The problem at this site is how to cover exposed greasy side chains without stranding the polar groups around them. The target is a thioredoxin family protein from the Terrabacteria group, possibly one domain of a longer chain. Its binding surface is largely loops, with leucine, phenylalanine and methionine lying close to glutamines and an arginine. All structures and outcomes below are computed, and none has been confirmed by experiment.

Target sequence: MDVLLLTQNDCGFCTQAKELLARLSGEYGFSVSTLDLNSTGGQALAMCGGVLFPPGIFLDGEPFSYGRPSERKLRREIERRLRSVQGDAHAIP

Starting design, a 72-residue minibinder: PSKEELKKEFEELRKEFRKAIKKASKSGRKAVRRKYLRKGFKIYMKALNSGLADALYDDAEDFAEEMDRRAQ

In silico complex, binder last:
Amino acid sequence: MDVLLLTQNDCGFCTQAKELLARLSGEYGFSVSTLDLNSTGGQALAMCGGVLFPPGIFLDGEPFSYGRPSERKLRREIERRLRSVQGDAHAIP
Amino acid sequence: PSKEELKKEFEELRKEFRKAIKKASKSGRKAVRRKYLRKGFKIYMKALNSGLADALYDDAEDFAEEMDRRAQ
């Protein structure tokens, strides 16, 4: 699973999102990258992903959220995606 | 652009959104939301490029919340 954080300078919620994703990355083992909203790629991603303002969070290239981060919602979605990849946790060999 | 001009742009966009979402079928509401998110992003980028993003953050957030609520 690849996570992208769309961010800007002087953004307290962006700092909160970066710290949250670093912690969850260590817990679940996904990769995290960042992209500046002012970069050409950042503007294109915001337009395609429907991000009105930072921070934007994308999971495997799919828009997940923008604005104030929510650890509860993010954990729920990460766990849902990991369970879906595994299929059924009961089938662990 | 000035802070007041950008705030006016947001308000006019919200009026347009309200008219569009009211006309949309239930199945068309997501497309209306997507269209107006892109339009709102353009206004927000004008603010960002002019050093006014902080002044417009609450306006942008309030608009996003209204779009989510009405597009359900």

The binder meets the target with two helices. Helix 2 presents Leu37, Phe41, Tyr44, Met45 and Leu48, while helix 3 presents Tyr57, Ala60, Glu61 and Ala64. Both proteins have a Leu37, so watch which chain is meant. Swaps are always in the binder. Each mutant is built from the best design so far and compared with it, and its swaps carry forward only if it ranks higher.

## Mutant 1: R38K

Binder Arg38, on helix 2, just grazes target Met47. With R38K the ranking is essentially unchanged, so the starting design stays. Lysine grazes the same methionine. Both side chains are long and positive, and this marginal contact seems to have no special need for arginine's guanidinium group.

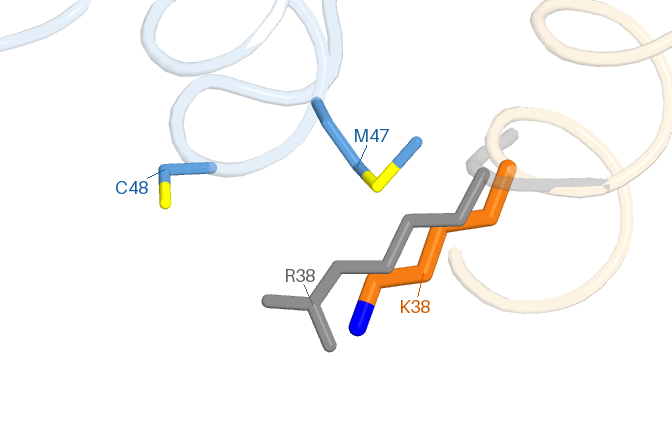
R38K near target Met47 and Cys48, with the old side chain gray, the new one orange and target residues blue. These views use one predicted model apiece and draw its polar contacts as dashes; the discussion ignores those that don't recur across predictions.

## Mutant 2: E61D+E65P+M67F

All three swaps are on helix 3. Binder Glu61 lies against target Phe53 and forms a salt bridge with Arg68. Binder Glu65 has no consistent partner, and Met67 brushes target Leu52. The combination is predicted to destabilize the complex, and no reliable binding arrangement emerges. Proline could disrupt the helix and aspartate may be too short for the bridge, but the effects can't be separated.

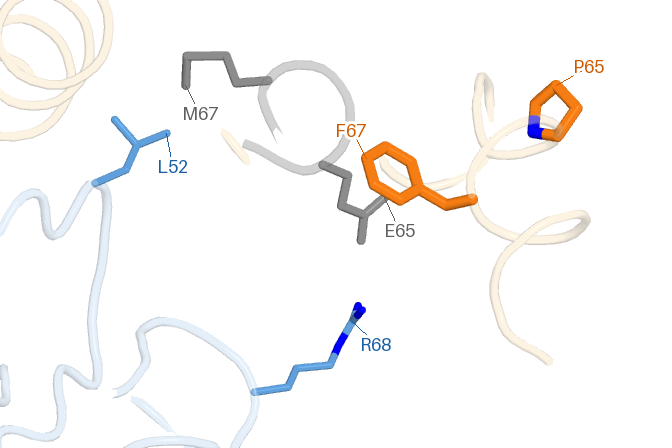
M67F and E65P, laid onto the earlier design's pose, with target Leu52 and Arg68.

## Mutant 3: F41I+Y44I+E61Q

Binder Phe41 sits among target Leu37, Gln43, Ala46, Met47 and Leu52. Binder Tyr44 covers target Phe53 and Pro54, and Glu61 pairs with Arg68. This mutant ranks lower, with its placement on the target uncertain. Two broad rings and a negative charge disappear together, and any of those losses could be responsible.

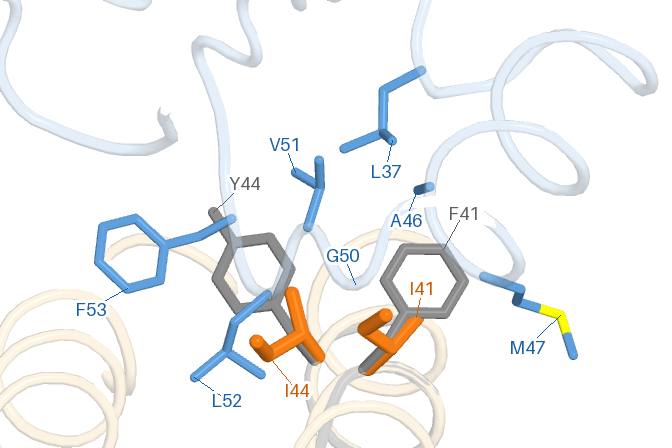
F41I and Y44I, laid onto the earlier design's pose, with target residues including Leu37, Met47, Leu52 and Phe53.

## Mutant 4: L48E

Binder Leu48, on helix 2, rests against target Gln8 and Leu37. L48E is predicted to stabilize the complex and becomes the best design so far. The glutamate hydrogen bonds to target Gln8, and elsewhere binder Arg38 settles more fully against Met47. The likely lesson is that this edge of the site suits a polar partner, since leucine can touch a glutamine's amide but cannot hydrogen bond to it.

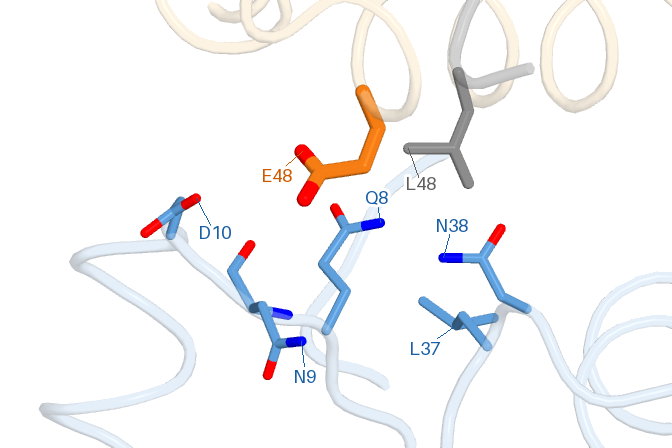
L48E with target Gln8, Asn9, Asp10, Leu37 and Asn38.

## Mutant 5: A60V+E61D+A64K

On helix 3, binder Ala60 and Glu61 both touch target Phe53, Glu61 also pairs with Arg68, and Ala64 meets Tyr66. The mutant is expected to be a much weaker binder, and it has no dependable docked structure. Enlarging both alanines may crowd the target's rings while the shorter acid strains the salt bridge, though no single swap can be blamed.

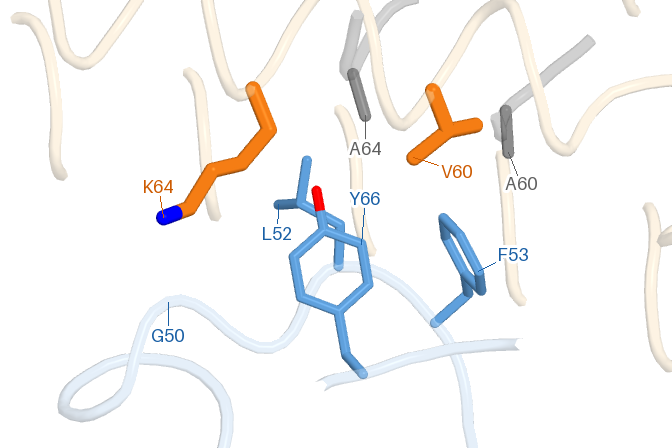
A64K and A60V with target Gly50, Leu52, Phe53 and Tyr66.

## Mutant 6: E61K

Here the only change is to binder Glu61, which contacts target Phe53 and bridges to Arg68. E61K is predicted to be very harmful, leaving the binder's position unresolved. Charge is the natural explanation, because lysine removes an attraction and would put a positive group next to the target's arginine.

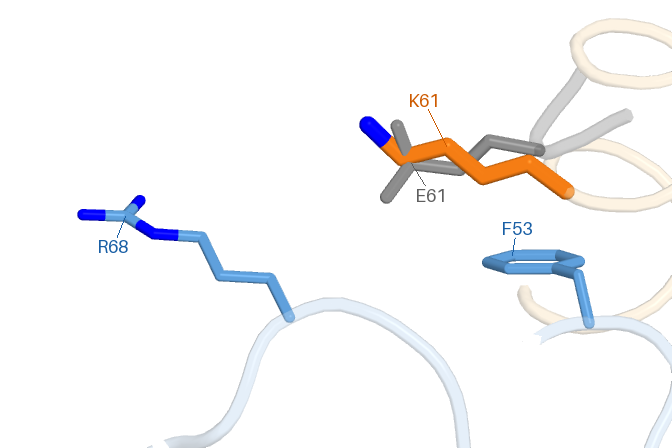
E61K with target Phe53 and Arg68.

## Mutant 7: R34N

Binder Arg34, on helix 2, donates a hydrogen bond to the backbone of target Cys48. R34N ranks lower and cannot be placed with confidence. Asparagine can donate hydrogen bonds too, but it is probably too short to reach that backbone, and it is less comfortable in a helix.

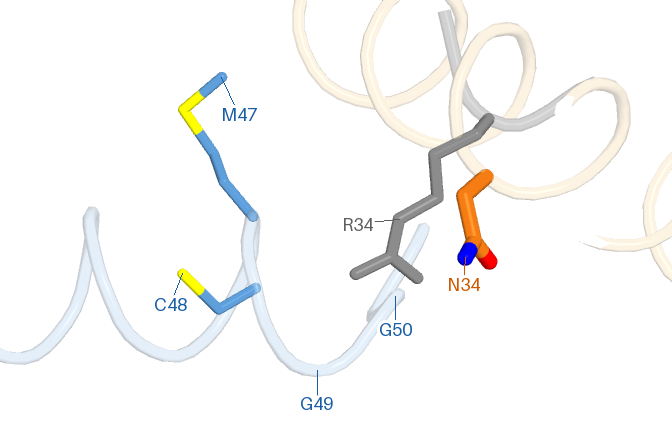
R34N with target Met47, Cys48, Gly49 and Gly50.

## Mutant 8: L37W+E48Q+Y57D

Binder Leu37 touches target Leu52, and binder Glu48 hydrogen bonds to Gln8. Binder Tyr57 lies against target Phe13, Phe53 and Arg68, with hydrogen bonds to the backbone of Pro54 and Arg68. Together the swaps are predicted to destabilize the complex severely, and no trustworthy arrangement is found. Trading a well-connected ring for a short acid looks costly, but the bulky tryptophan or the neutralized glutamate could also contribute.

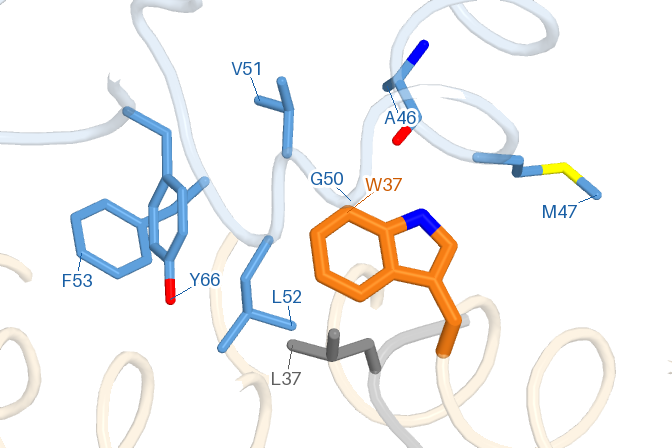
L37W with target residues including Met47, Gly50, Leu52 and Tyr66.

## Mutant 9: F41W

The ring of binder Phe41 is surrounded by target Leu37, Gln43, Ala46 and Met47. With F41W, the design is expected to be a far weaker binder, and its docking becomes uncertain. Tryptophan keeps the aromatic character, so the trouble is probably size or shape: the larger indole may not fit between those neighbors.

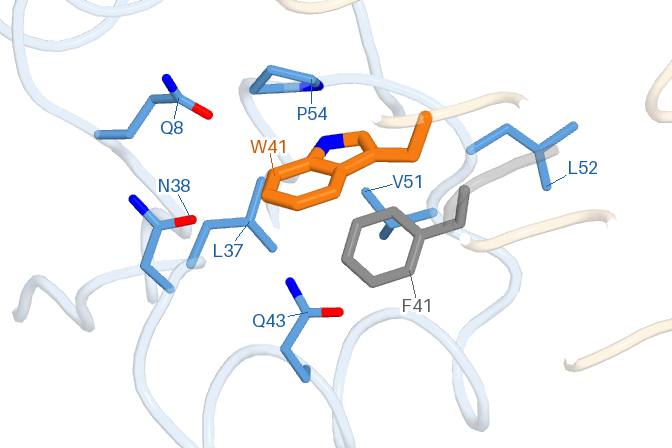
F41W with target residues including Leu37, Gln43, Val51 and Leu52.

## Mutant 10: E48R+N49L+A64I

Binder Glu48 hydrogen bonds to target Gln8, binder Asn49 skims Asn38, and binder Ala64 touches Tyr66. The set is predicted to be harmless but brings no gain, so it isn't kept. The binder does dock differently. Its Arg48 now lies against target Gln43 and hydrogen bonds to the backbone of Val51, its Ile64 meets Phe13 and Phe53, and its Leu49 finds no lasting partner. New contacts apparently make up for the old ones, which says little about whether these swaps would fit the original arrangement.

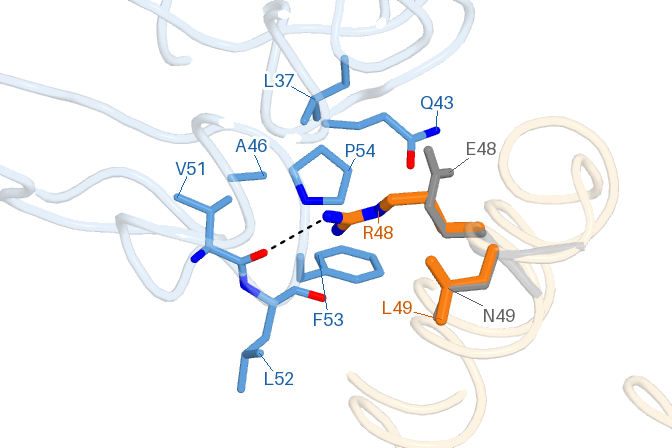
E48R and N49L, with the old binder laid onto the new pose, and target residues including Gln43, Val51 and Phe53.

## Mutant 11: F41L

This swap returns to binder Phe41 and its target neighbors Leu37, Gln43, Ala46 and Met47. F41L is predicted to be harmful and yields no convincing complex. Leucine is hydrophobic but smaller and not flat, so it may leave space unfilled. Taken with the tryptophan result, this suggests a spot that fits phenylalanine closely.

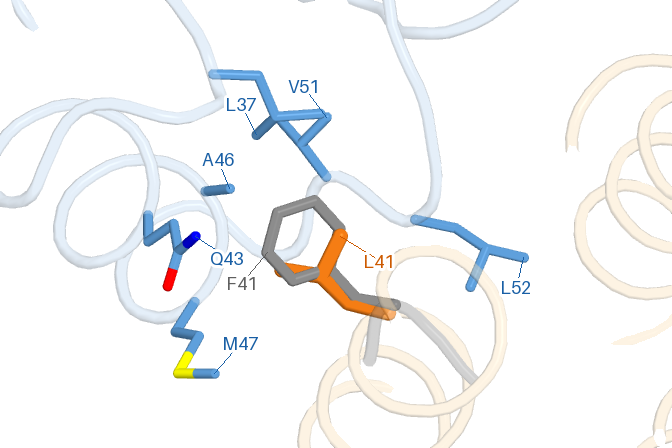
F41L with target residues including Leu37, Gln43, Ala46 and Met47.

## Mutant 12: Y44N

Binder Tyr44 reaches from helix 2 to target Phe53 and Pro54. Y44N ranks far lower, with no well-defined position on the target. Aromatic rings pair well with both phenylalanine and proline, and a short polar amide probably cannot cover that surface.

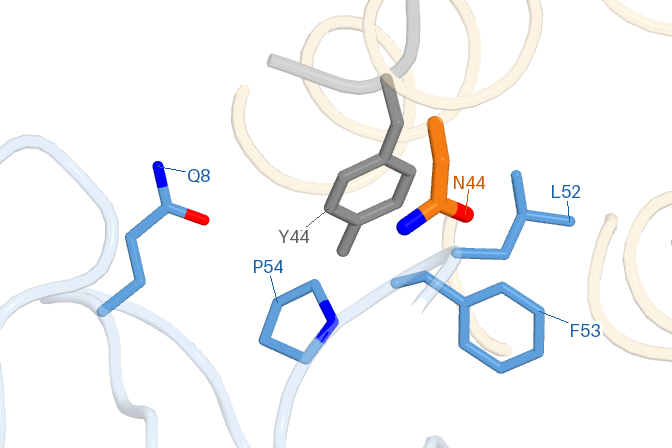
Y44N with target Gln8, Leu52, Phe53 and Pro54.

## Mutant 13: A60V

The methyl group of binder Ala60 touches target Phe53. On its own, A60V is predicted to destabilize the complex, and the docking is unreliable. Valine branches right beside the backbone, which is unfavorable in a helix and may put its extra bulk in an awkward place.

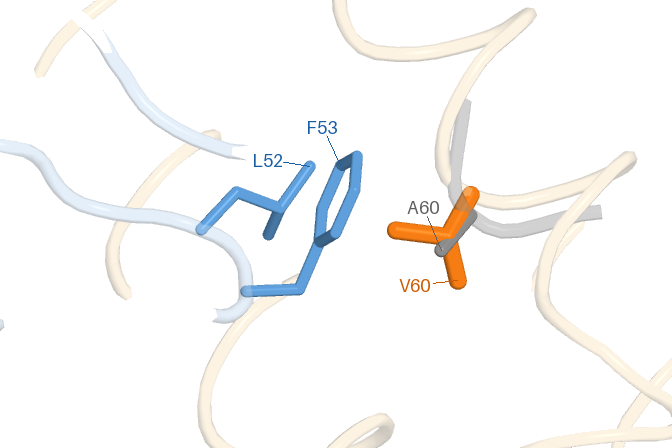
A60V with target Leu52 and Phe53.

## Mutant 14: L37A

Binder Leu37 makes a leucine-to-leucine contact with target Leu52. The L37A mutant is expected to be a weaker binder, and no arrangement stands out as credible. Alanine suits a helix well, so the likelier cost is lost nonpolar contact with the target's loop.

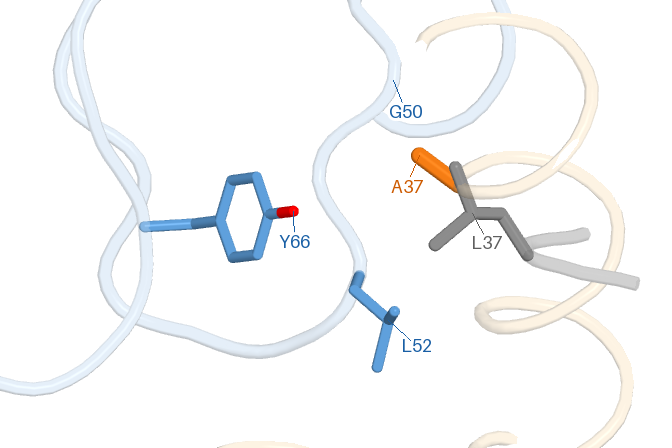
L37A with target Gly50, Leu52 and Tyr66.

## Mutant 15: E61M

Binder Glu61 touches target Phe53 as well as pairing with Arg68. E61M is predicted to destabilize the complex greatly, and the binder's placement is again in doubt. Methionine has similar reach and could in principle lie against the ring without repelling the arginine. That points to the missing negative charge as the main loss.

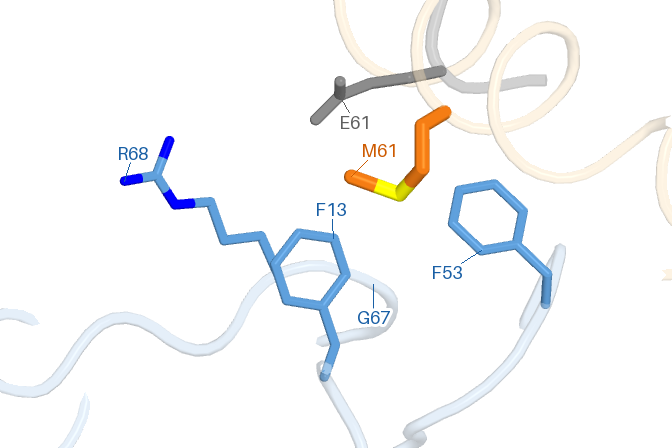
E61M with target Phe13, Phe53, Gly67 and Arg68.

## Mutant 16: R38K+A60L+A64G

Binder Arg38 rests on target Met47, while on helix 3 Ala60 touches target Phe53 and Ala64 touches Tyr66. This mutant ranks far higher and takes over as the best design so far, with all three swaps kept.

Binder Lys38 holds on to target Met47, Leu60 spans both Leu52 and Phe53, and Gly64 only skims Leu52 and Tyr66. Elsewhere, binder Tyr57 loses its hydrogen bond to the backbone of target Arg68, and Glu61 leaves Phe53 but keeps its salt bridge.

Leucine branches farther from the backbone than valine, so it may reach the greasy loop without the same crowding, and glycine may let the helix sit closer. R38K alone made no real difference in the starting design, which hints that the helix 3 swaps matter more, but neither is tested alone.

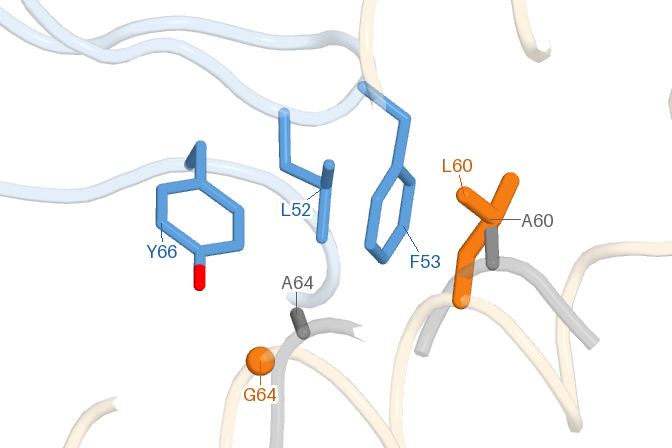
A60L and A64G with target Leu52, Phe53 and Tyr66.

## Mutant 17: E61H

In the best design so far, the one contact of binder Glu61 is its salt bridge to target Arg68. E61H ranks lower. The histidine lies against target Phe53, but the bridge is gone, and ring contact seems a poor substitute for the charge pair.

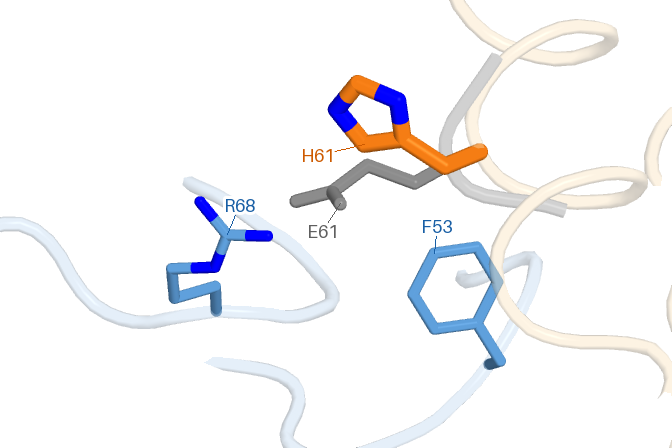
E61H with target Phe53 and Arg68.

## Mutant 18: E61W

Binder Glu61, the partner of target Arg68, becomes tryptophan here. The swap is predicted to be very harmful. Yet the indole contacts both Phe53 and Arg68 on the target, and binder Arg34 regains a hydrogen bond to the backbone of target Cys48. Those contacts don't explain the size of the drop, although losing the acid fits every other result at this position.

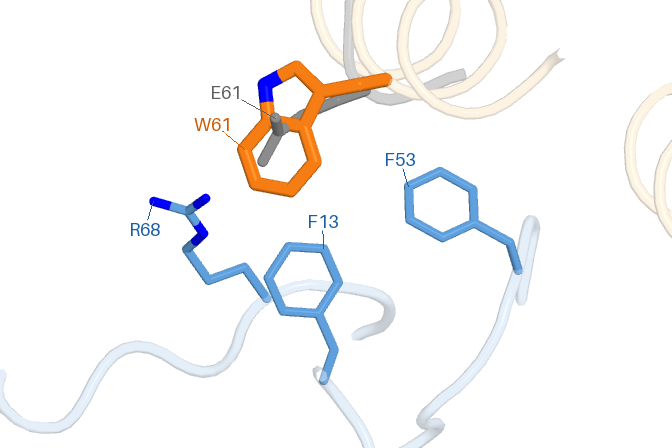
E61W with target Phe13, Phe53 and Arg68.

## Mutant 19: K38L+Y57F+L60E

Binder Lys38 touches target Met47, binder Tyr57 touches Phe53, and binder Leu60 covers Leu52 and Phe53. The mutant is expected to be a much weaker binder and has no reliable docked structure. Pressing a charged glutamate against two hydrophobic side chains is the most obvious suspect, but losing the lysine or the tyrosine hydroxyl may matter too.

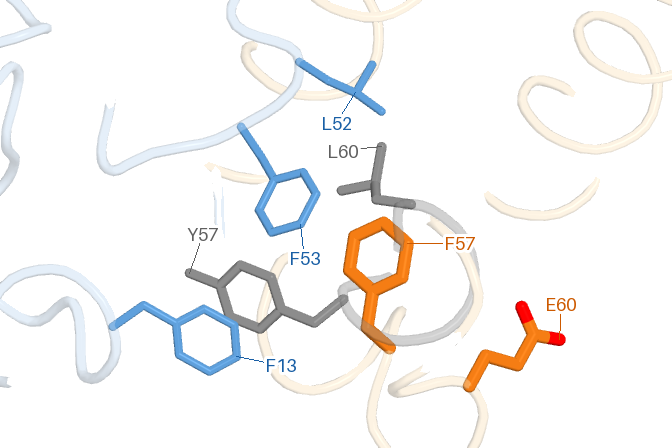
Y57F and L60E, laid onto the earlier design's pose, with target Phe13, Leu52 and Phe53.

## What this target wants from a binder

The best design overall is mutant 16, which carries R38K+L48E+A60L+A64G. It ranks far higher than the starting design, and its interface is predicted with confidence.

Final sequence: PSKEELKKEFEELRKEFRKAIKKASKSGRKAVRRKYLKKGFKIYMKAENSGLADALYDDLEDFGEEMDRRAQ

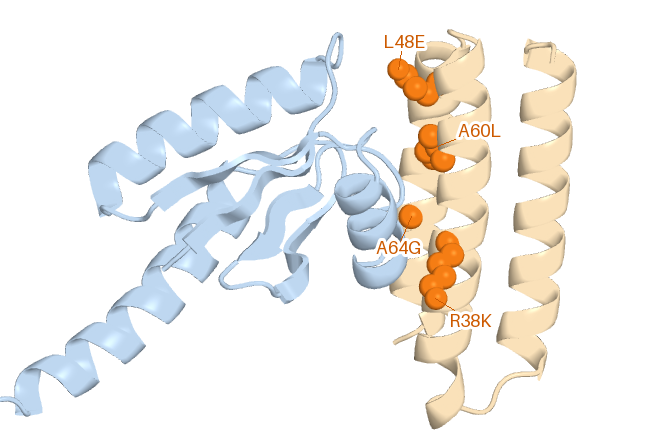
The whole final complex, with the target pale blue, the binder pale orange and the side chains that differ from the start as orange spheres.

The predictions favor a closely fitted hydrophobic center around the target's Leu52 and Phe53. On helix 2, that means a leucine-sized side chain at binder position 37, against target Gly50, Leu52 and Tyr66. Position 41 prefers phenylalanine, among target Leu37, Gln43, Ala46 and Met47, over both leucine and tryptophan. Position 44 favors an aromatic ring over target Phe53 and Pro54. On helix 3, Tyr57 and Leu60 cover the same target loop, with the support for Leu60 and Gly64 coming only from their combination with Lys38.

Around that center, the predictions favor polar groups matched to their partners. The clearest case is glutamate at binder position 61, opposite target Arg68, where lysine, methionine, histidine and tryptophan all rank lower. Glutamate also beats leucine at position 48, beside target Gln8, although in the final model it simply rests against that glutamine and binder Tyr44 supplies the hydrogen bond. Binder Lys38 and Lys42 lie along target Met47, and arginine is preferred to asparagine at position 34.

The changes to avoid, as far as these predictions go, are shrinking the side chains at binder positions 37, 41 and 44, enlarging the one at 41, putting valine at 60, and giving up the negative charge that faces the target's Arg68.